The target is a DUF5659 domain-containing protein from Ignavibacteriota, and the sequence used here may be just one domain of it. Its binding site combines helices bearing aromatic residues and lysines with neighboring strands and loops. The binder is a nanobody, numbered sequentially rather than by an antibody scheme. All structures and effects on binding described here are computed, not measured at the bench.

Target sequence: MYKTKDFYLTAVLVLQGYKIKEHINENNKSVFYFEDSEGLRALVQDYFYDKVRVSPHQFQTSIKTVKALMYN

Starting nanobody: QVQLQESGGGLVQAGGSLRLSCAASGNTDNIFDTGWYRQAPGKEREFVASIDSGGGTEYADSVKGRFTISRDNAKNTVYLQMNSLKPEDTAVYYCAVIRLVPGPGFEVEFYWGQGTQVTVSS

Modelled complex:
Amino acid sequence: MYKTKDFYLTAVLVLQGYKIKEHINENNKSVFYFEDSEGLRALVQDYFYDKVRVSPHQFQTSIKTVKALMYN
Amino acid sequence: QVQLQESGGGLVQAGGSLRLSCAASGNTDNIFDTGWYRQAPGKEREFVASIDSGGGTEYADSVKGRFTISRDNAKNTVYLQMNSLKPEDTAVYYCAVIRLVPGPGFEVEFYWGQGTQVTVSS
């Protein structure tokens, strides 16, 4: 499993079609889990090297998806 | 840490109104989103309404036109005005807050209130 605490990285992964497998909130801190893959790892690297480009409206939609999952 | 205190619940006749309050205290900087959720006995928790830091609002389809979410920044308080209440609105209502904390990225802190009971009688 790949895990991250980063909200906006999580939104980018969702936008690109990766599914959140689990959201855990402990001590008021959220952690998001994804099934690990080489494609996911490459996207994470591109994200941190500022190589990812997204449609603003699609990004807004993915943010809403992540928020909805956190409240579940 | 953020502490959330809900108030304003109670018993009301169908067709009536209530206003819920969610007062936030503690470290309230960087609040990204505040929302209301509800859970009826034997059902899963469901989204009701939310308001983001820019004032953007979202509503569940089941409450659109009847409920209004608003914020008073001076009091760090979010309100849910509930009109035209139905027995189906009976639930414990929870407020929740998302803080986004700068660090190596933007990390999520997520807080729930303890809940306030709303009971709508026919």
């Amino acid at each position: 499993m790949y895990k991250t605490k980063d909200f906006y990285l999580t939104a980018v992964l969702v936008l690109q079609g990766y599914k959140i497998k689990e959201h855990i909130n402990e001590n008021n801190k959220s952690v998001f889990y994804f099934e690990d893959s080489e494609g996911l790892r490459a996207l994470v690297q591109d994200y941190f090297y500022d190589k990812v480009r997204v449609s603003p409206h699609q990004f807004q939609t993915s943010i809403k998806t992540v928020k909805a999952l956190m409240y579940n | 840490q953020v502490q959330l205190q809900e108030s304003g619940g109670g018993l009301v006749q169908a067709g009536g109104s209530l206003r819920l309050s969610c007062a936030a205290s503690g470290n309230t900087d960087n609040i990204f989103d505040t929302g209301w959720y509800r859970q009826a006995p034997g059902k899963e928790r469901e989204f009701v309404a939310s308001i983001d830091s820019g004032g953007g609002t979202e509503y569940a389809d089941s409450v659109k036109g009847r409920f209004t979410i608003s914020r008073d920044n001076a009091k760090n308080t979010v309100y849910l005005q509930m009109n035209s209440l139905k027995p189906e609105d009976t639930a414990v209502y929870y407020c929740a807050v998302i803080r986004l904390v700068p660090g190596p990225g933007f990390e999520v802190e997520f807080y729930w209130g303890q809940g306030t009971q709303v009971t709508v009688s026919s």

Each mutant is built on the incumbent, the best design so far, and compared with it.

The first mutant is V108A, in CDR3. Val108 lies against the target's Phe7, Ser30, Phe32 and Met70, with a main-chain hydrogen bond to Ser30. Predicted affinity increases, and the mutant becomes the incumbent. Alanine keeps that bond and still touches Phe7 and Met70, so valine may be too bulky where the two backbones meet.

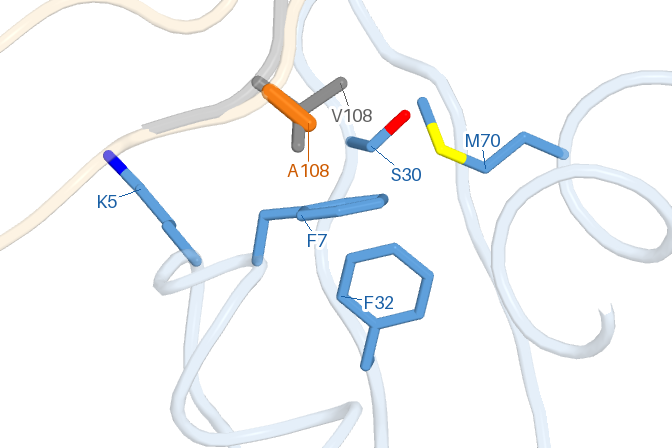
V108A beside target Phe7, Ser30, Phe32 and Met70, with the old side chain gray, the new one orange and target residues blue. These views use one predicted model apiece and draw its polar contacts as dashes; the text follows the consensus of the predictions, so the two can differ.

I98S and A108S come together in CDR3. Ile98 rests on target Lys67, Met70 and Tyr71, and Ala108 on Phe7 and Met70. Predicted binding is much weaker. Ser108 preserves alanine's contacts, while Ser98 offers only a hydrogen bond to Tyr71. Lost nonpolar packing at 98 is a plausible cause, though neither swap is tested alone.

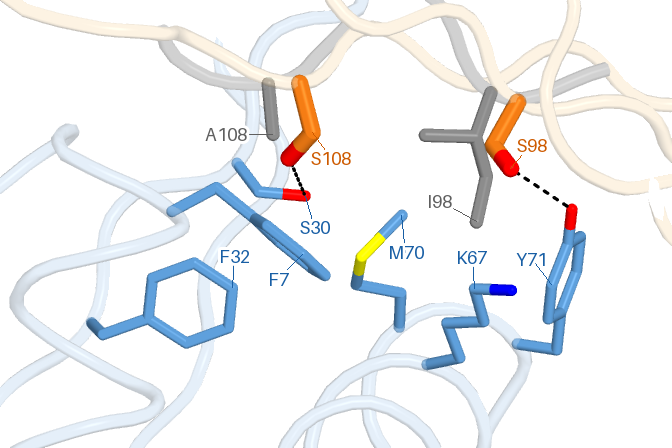
I98S and A108S among target Phe7, Ser30, Lys67, Met70 and Tyr71.

F106L replaces a CDR3 ring that leans on target Tyr8, in a residue whose backbone bonds to that of Phe7. The calculation disfavors it. Leucine retains both interactions, although binder Ala108 loses touch with Phe7. A flat aromatic face probably suits the tyrosine better than a branched chain does.

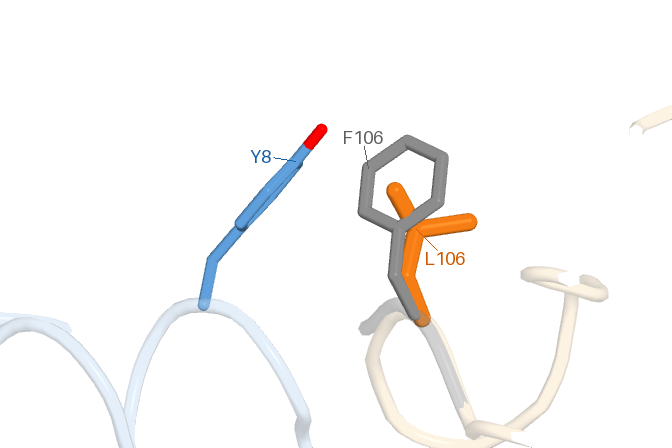
F106L next to target Tyr8.

E109L changes the CDR3 glutamate that forms a salt bridge with target Lys29. Predicted affinity decreases. Leucine settles against Asn28 and Lys29, but this packing apparently cannot make up for the lost pairing of charges.

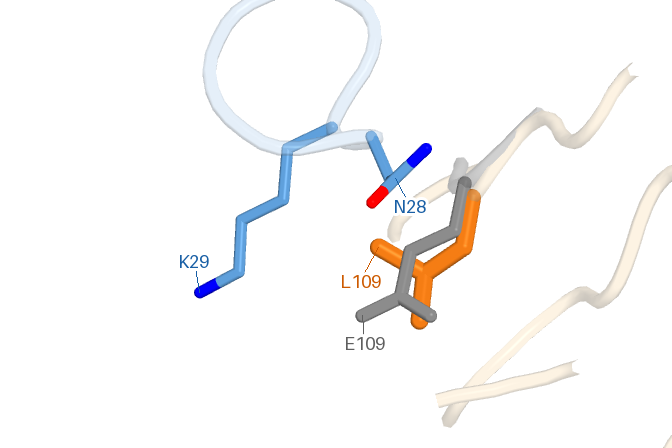
E109L with target Asn28 and Lys29.

L100P alters a CDR3 leucine lying across target Phe7 and Tyr8. The swap is strongly disfavored by the calculation, and the mutant cannot be placed on the target with confidence. There are no new contacts to interpret, but proline's rigid ring may distort the loop as well as removing cover from the aromatics.

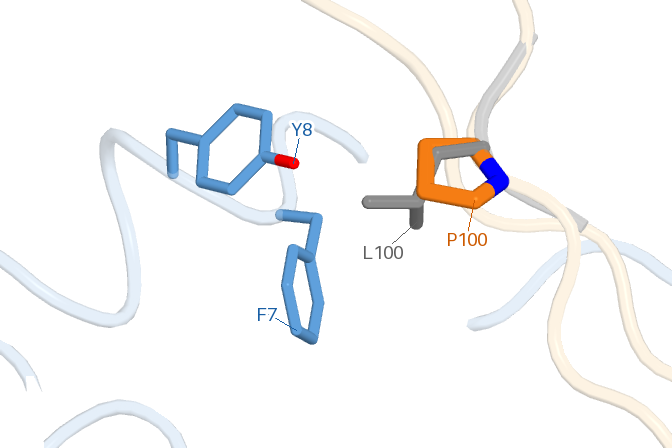
L100P at target Phe7 and Tyr8.

The next mutant pairs F32E in CDR1 with F110L in CDR3. The binder's Phe32 touches target Phe7, Ile63 and Lys67, while Phe110 contacts Asn25, Met70 and Tyr71 and bonds through its backbone to Asn28. Predicted binding is stronger, and both swaps enter the incumbent. Glu32 gives up Phe7 and Ile63 but forms a salt bridge with Lys67, and Leu110 keeps the ring's partners. The charge pair could explain the gain, but the two effects cannot be separated.

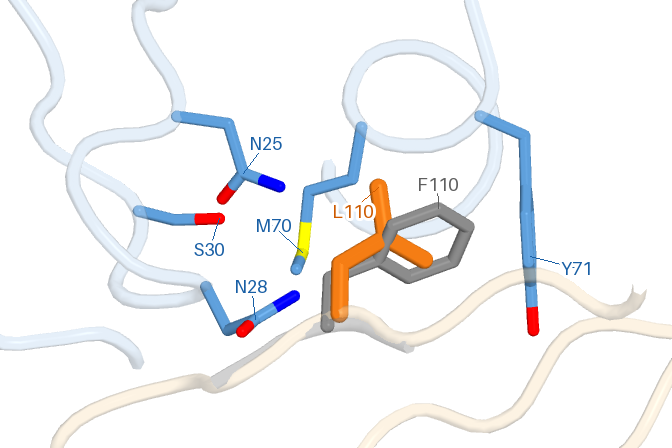
F110L with target Asn25, Asn28, Met70 and Tyr71.

A108G removes the methyl group that meets target Phe7 and Met70. Predicted affinity is essentially unchanged, so alanine stays. Glycine loses that packing, and binder Leu110 parts from Met70, but the main-chain bond to Ser30 survives. That bond and a close fit seem to matter more here than side-chain contact.

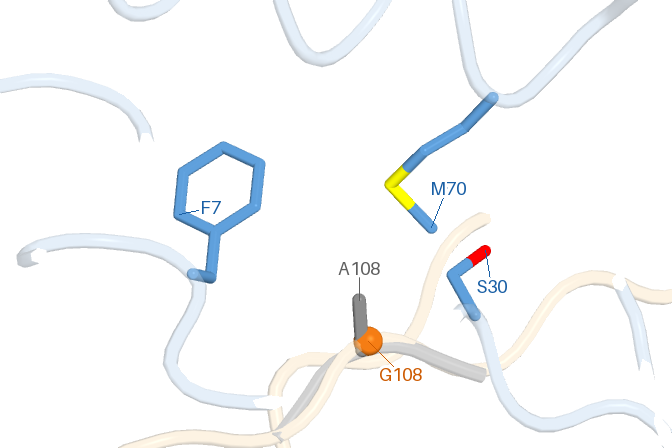
A108G near target Phe7, Ser30 and Met70.

A96P and A108E alter both ends of CDR3, where Ala96 touches target Tyr71 and Ala108 sits by Phe7, Ser30 and Met70. Predicted affinity falls sharply, and no reliable arrangement of the complex emerges. Proline could disturb the base of the loop, or glutamate could force a charge into a cramped, largely nonpolar spot. Either might be responsible.

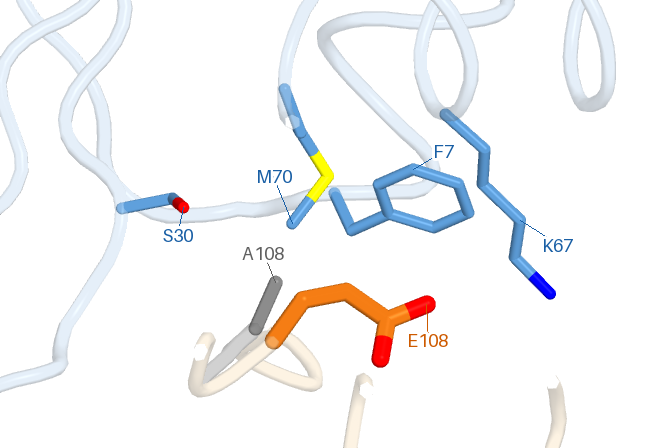
A108E with target Phe7, Ser30, Lys67 and Met70.

G105Q adds a side chain to a CDR3 glycine that only grazes target Asp6. The calculation shows no real preference, and the incumbent stands. Glutamine does rest against Asp6, but contact from a flexible polar chain seems to add little.

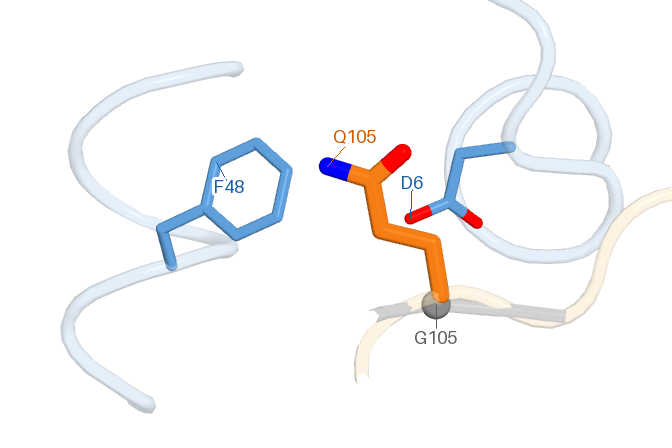
G105Q beside target Asp6 and Phe48.

L110Q puts an amide in place of the leucine that contacts target Asn25, Met70 and Tyr71. Predicted binding holds level, and leucine is kept. Glutamine hydrogen-bonds to Asn25 and the Met70 backbone, and the main-chain bonds to Asn28 persist. Polar interactions appear to compensate for the lost packing.

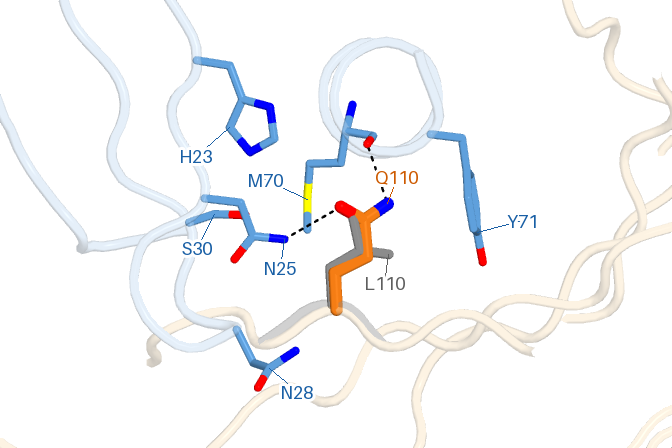
L110Q among target Asn25, Asn28, Met70 and Tyr71.

G105V returns to the glycine at the edge of target Asp6. This swap is favored by the calculation and joins the incumbent. Valine touches Asp6, as glutamine does, so the contact alone does not explain the difference. A side chain branched next to the backbone may steady the loop just before binder Phe106.

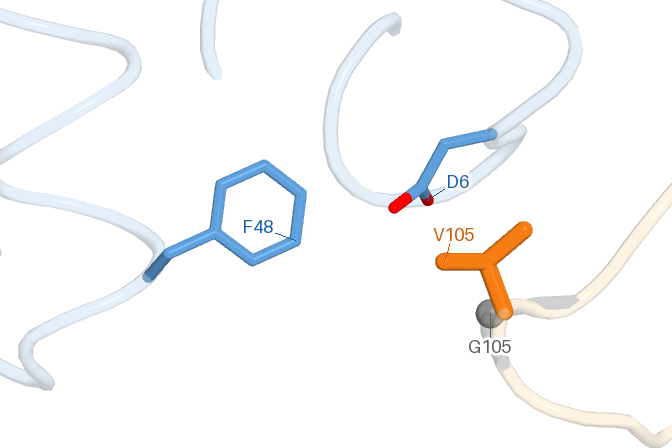
G105V beside target Asp6 and Phe48.

G35V in CDR1 is combined with G56E in CDR2. Gly35 skims target Tyr71, and Gly56 has no consistent partner. Predicted affinity stays about the same, and neither swap is adopted. Val35 meets Tyr71 and Glu56 brushes Lys64, but binder Asp33 loses its hydrogen bond to Tyr71 and Glu32 its packing against Lys67. Gains and losses may cancel.

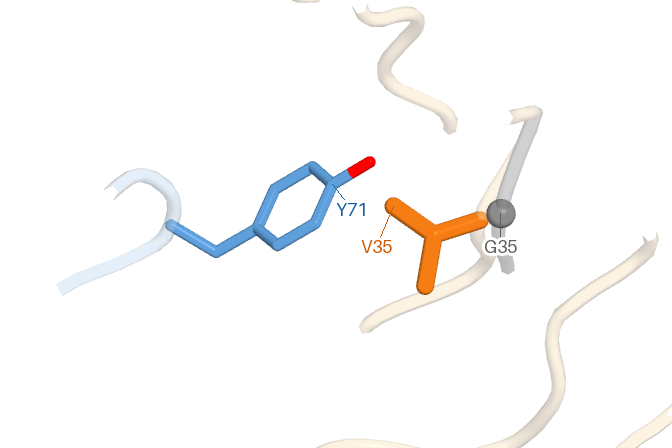
G35V next to target Tyr71.

I98R places a positive charge where isoleucine covers target Lys67, Met70 and Tyr71. Predicted binding is far weaker. Arginine hydrogen-bonds to the Lys67 backbone but brings its charge close to the lysine's own and no longer lies on Tyr71. The salt bridge from binder Glu58 to target Lys64 also disappears. Repulsion and a poorer nonpolar fit are the likely reasons.

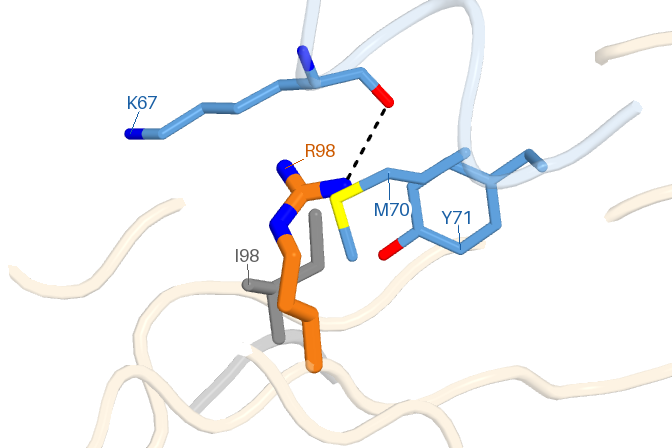
I98R with target Lys67, Met70 and Tyr71.

V105I and Y111F are conservative swaps in CDR3, where Val105 touches target Asp6 and Tyr111 touches Asn28. The calculation rates the pair about equal to the incumbent, which remains. Ile105 also reaches Lys5 and Phe111 stays on Asn28, while binder Leu110 loses a hydrogen bond to Asn28. Unless the effects offset, neither the extra carbon nor the hydroxyl matters much.

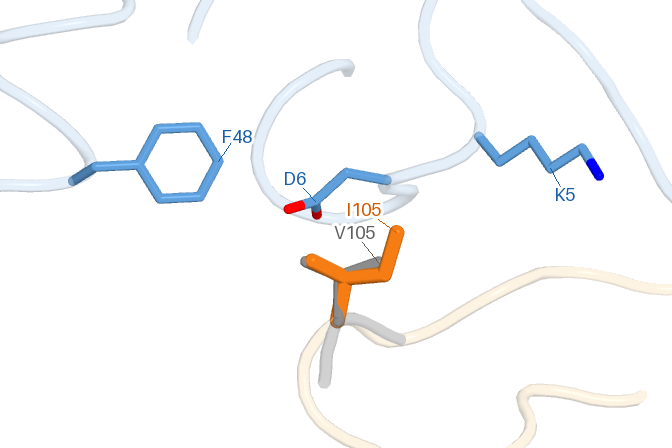
V105I with target Lys5, Asp6 and Phe48.

G56E now appears alone, at the CDR2 glycine that has no lasting target contact. Predicted affinity hardly moves, and glycine stays. The glutamate forms a salt bridge with target Lys64, which binder Glu58 already engages, so another acid may be redundant.

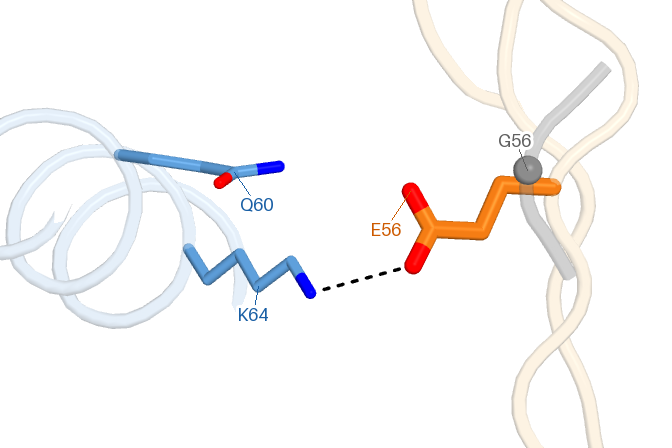
G56E near target Gln60 and Lys64.

I98Y and L100F introduce rings where Ile98 meets target Lys67, Met70 and Tyr71 and Leu100 meets Phe7 and Tyr8. The calculation disfavors this mutant heavily. Both rings keep those partners, and Tyr98 adds Phe7. However, Lys67 trades binder Glu32 for Ser50 and Glu58, and Ala108 leaves Met70. The added bulk seems to rearrange the interface, though neither ring can be singled out.

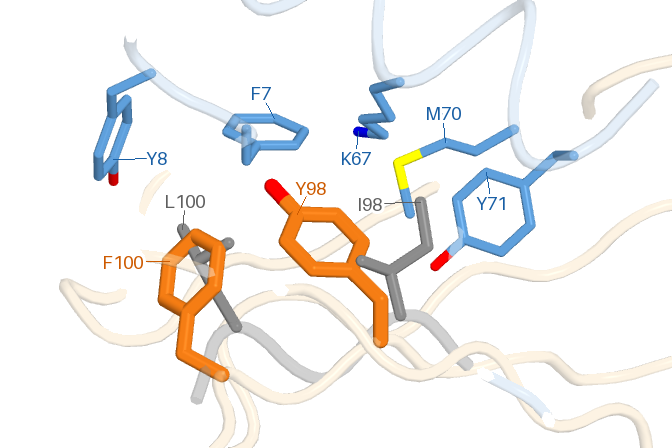
I98Y and L100F against target Phe7, Tyr8, Lys67, Met70 and Tyr71.

A108V restores the starting residue where alanine now touches target Met70 and pairs with the Ser30 backbone. Predicted affinity decreases steeply. Valine keeps these interactions and adds the target's Phe7 and Phe32. As with the first mutant, more contact goes with poorer predicted binding, which suggests crowding.

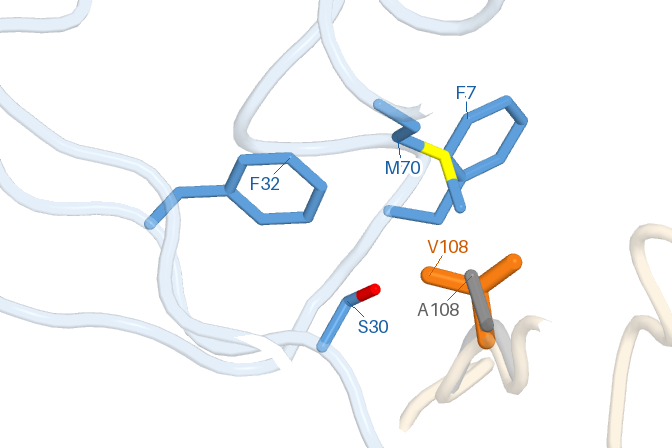
A108V among target Phe7, Ser30, Phe32 and Met70.

V105R replaces the valine on target Asp6 with a long, basic side chain. Predicted binding is weaker. Arginine touches Asp6 and Phe48 but forms no salt bridge with the aspartate. Like glutamine, it lacks the branching near the backbone that may steady the loop.

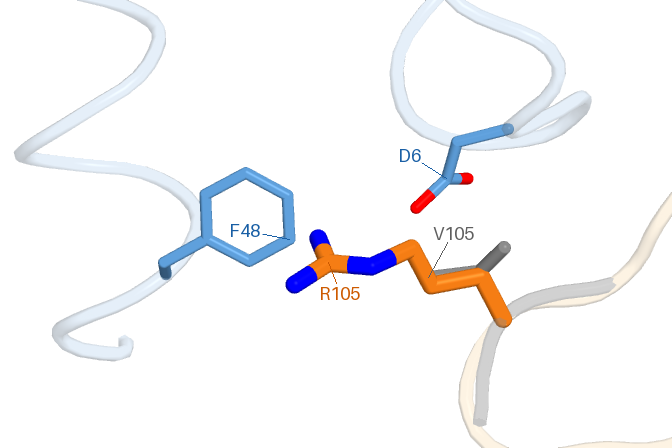
V105R with target Asp6 and Phe48.

The best design overall carries F32E, G105V, V108A and F110L. Its predicted binding is much stronger than that of the starting nanobody, and its interface is modelled with confidence.

Final nanobody: QVQLQESGGGLVQAGGSLRLSCAASGNTDNIEDTGWYRQAPGKEREFVASIDSGGGTEYADSVKGRFTISRDNAKNTVYLQMNSLKPEDTAVYYCAVIRLVPGPVFEAELYWGQGTQVTVSS

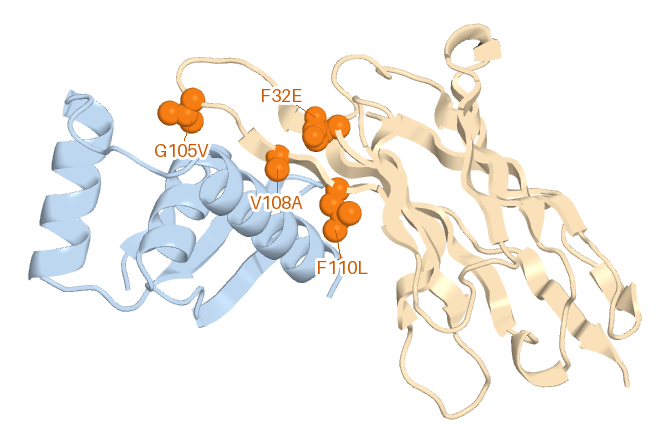
The final complex, with the target pale blue, the binder pale orange and side chains that differ from the start as orange spheres.

Against this target, the predictions favor a CDR3 that bonds to the target's main chain through binder positions 106, 108 and 110, reaching Phe7, Ser30 and Asn28. Position 108 should be small, with alanine or glycine preferred to valine. Position 110 is more tolerant, accepting leucine or glutamine. Medium-sized aliphatic residues, Ile98 and Leu100, cover the target's Met70, Tyr71, Phe7 and Tyr8. An aromatic ring is preferred at 106, and valine, or probably isoleucine, at 105.

Around this core, the favored design sets acids against the target's lysines: Glu109 at Lys29, Glu58 at Lys64, and Glu32 and Asp33 at Lys67. Of these, only Glu109 is tested alone, and an extra acid at 56 brings no predicted benefit. The calculations argue against arginine at 98 or 105 and proline at 100. Judging from paired swaps only, they also discourage serine at 98, rings at 98 and 100, and proline at 96 combined with glutamate at 108.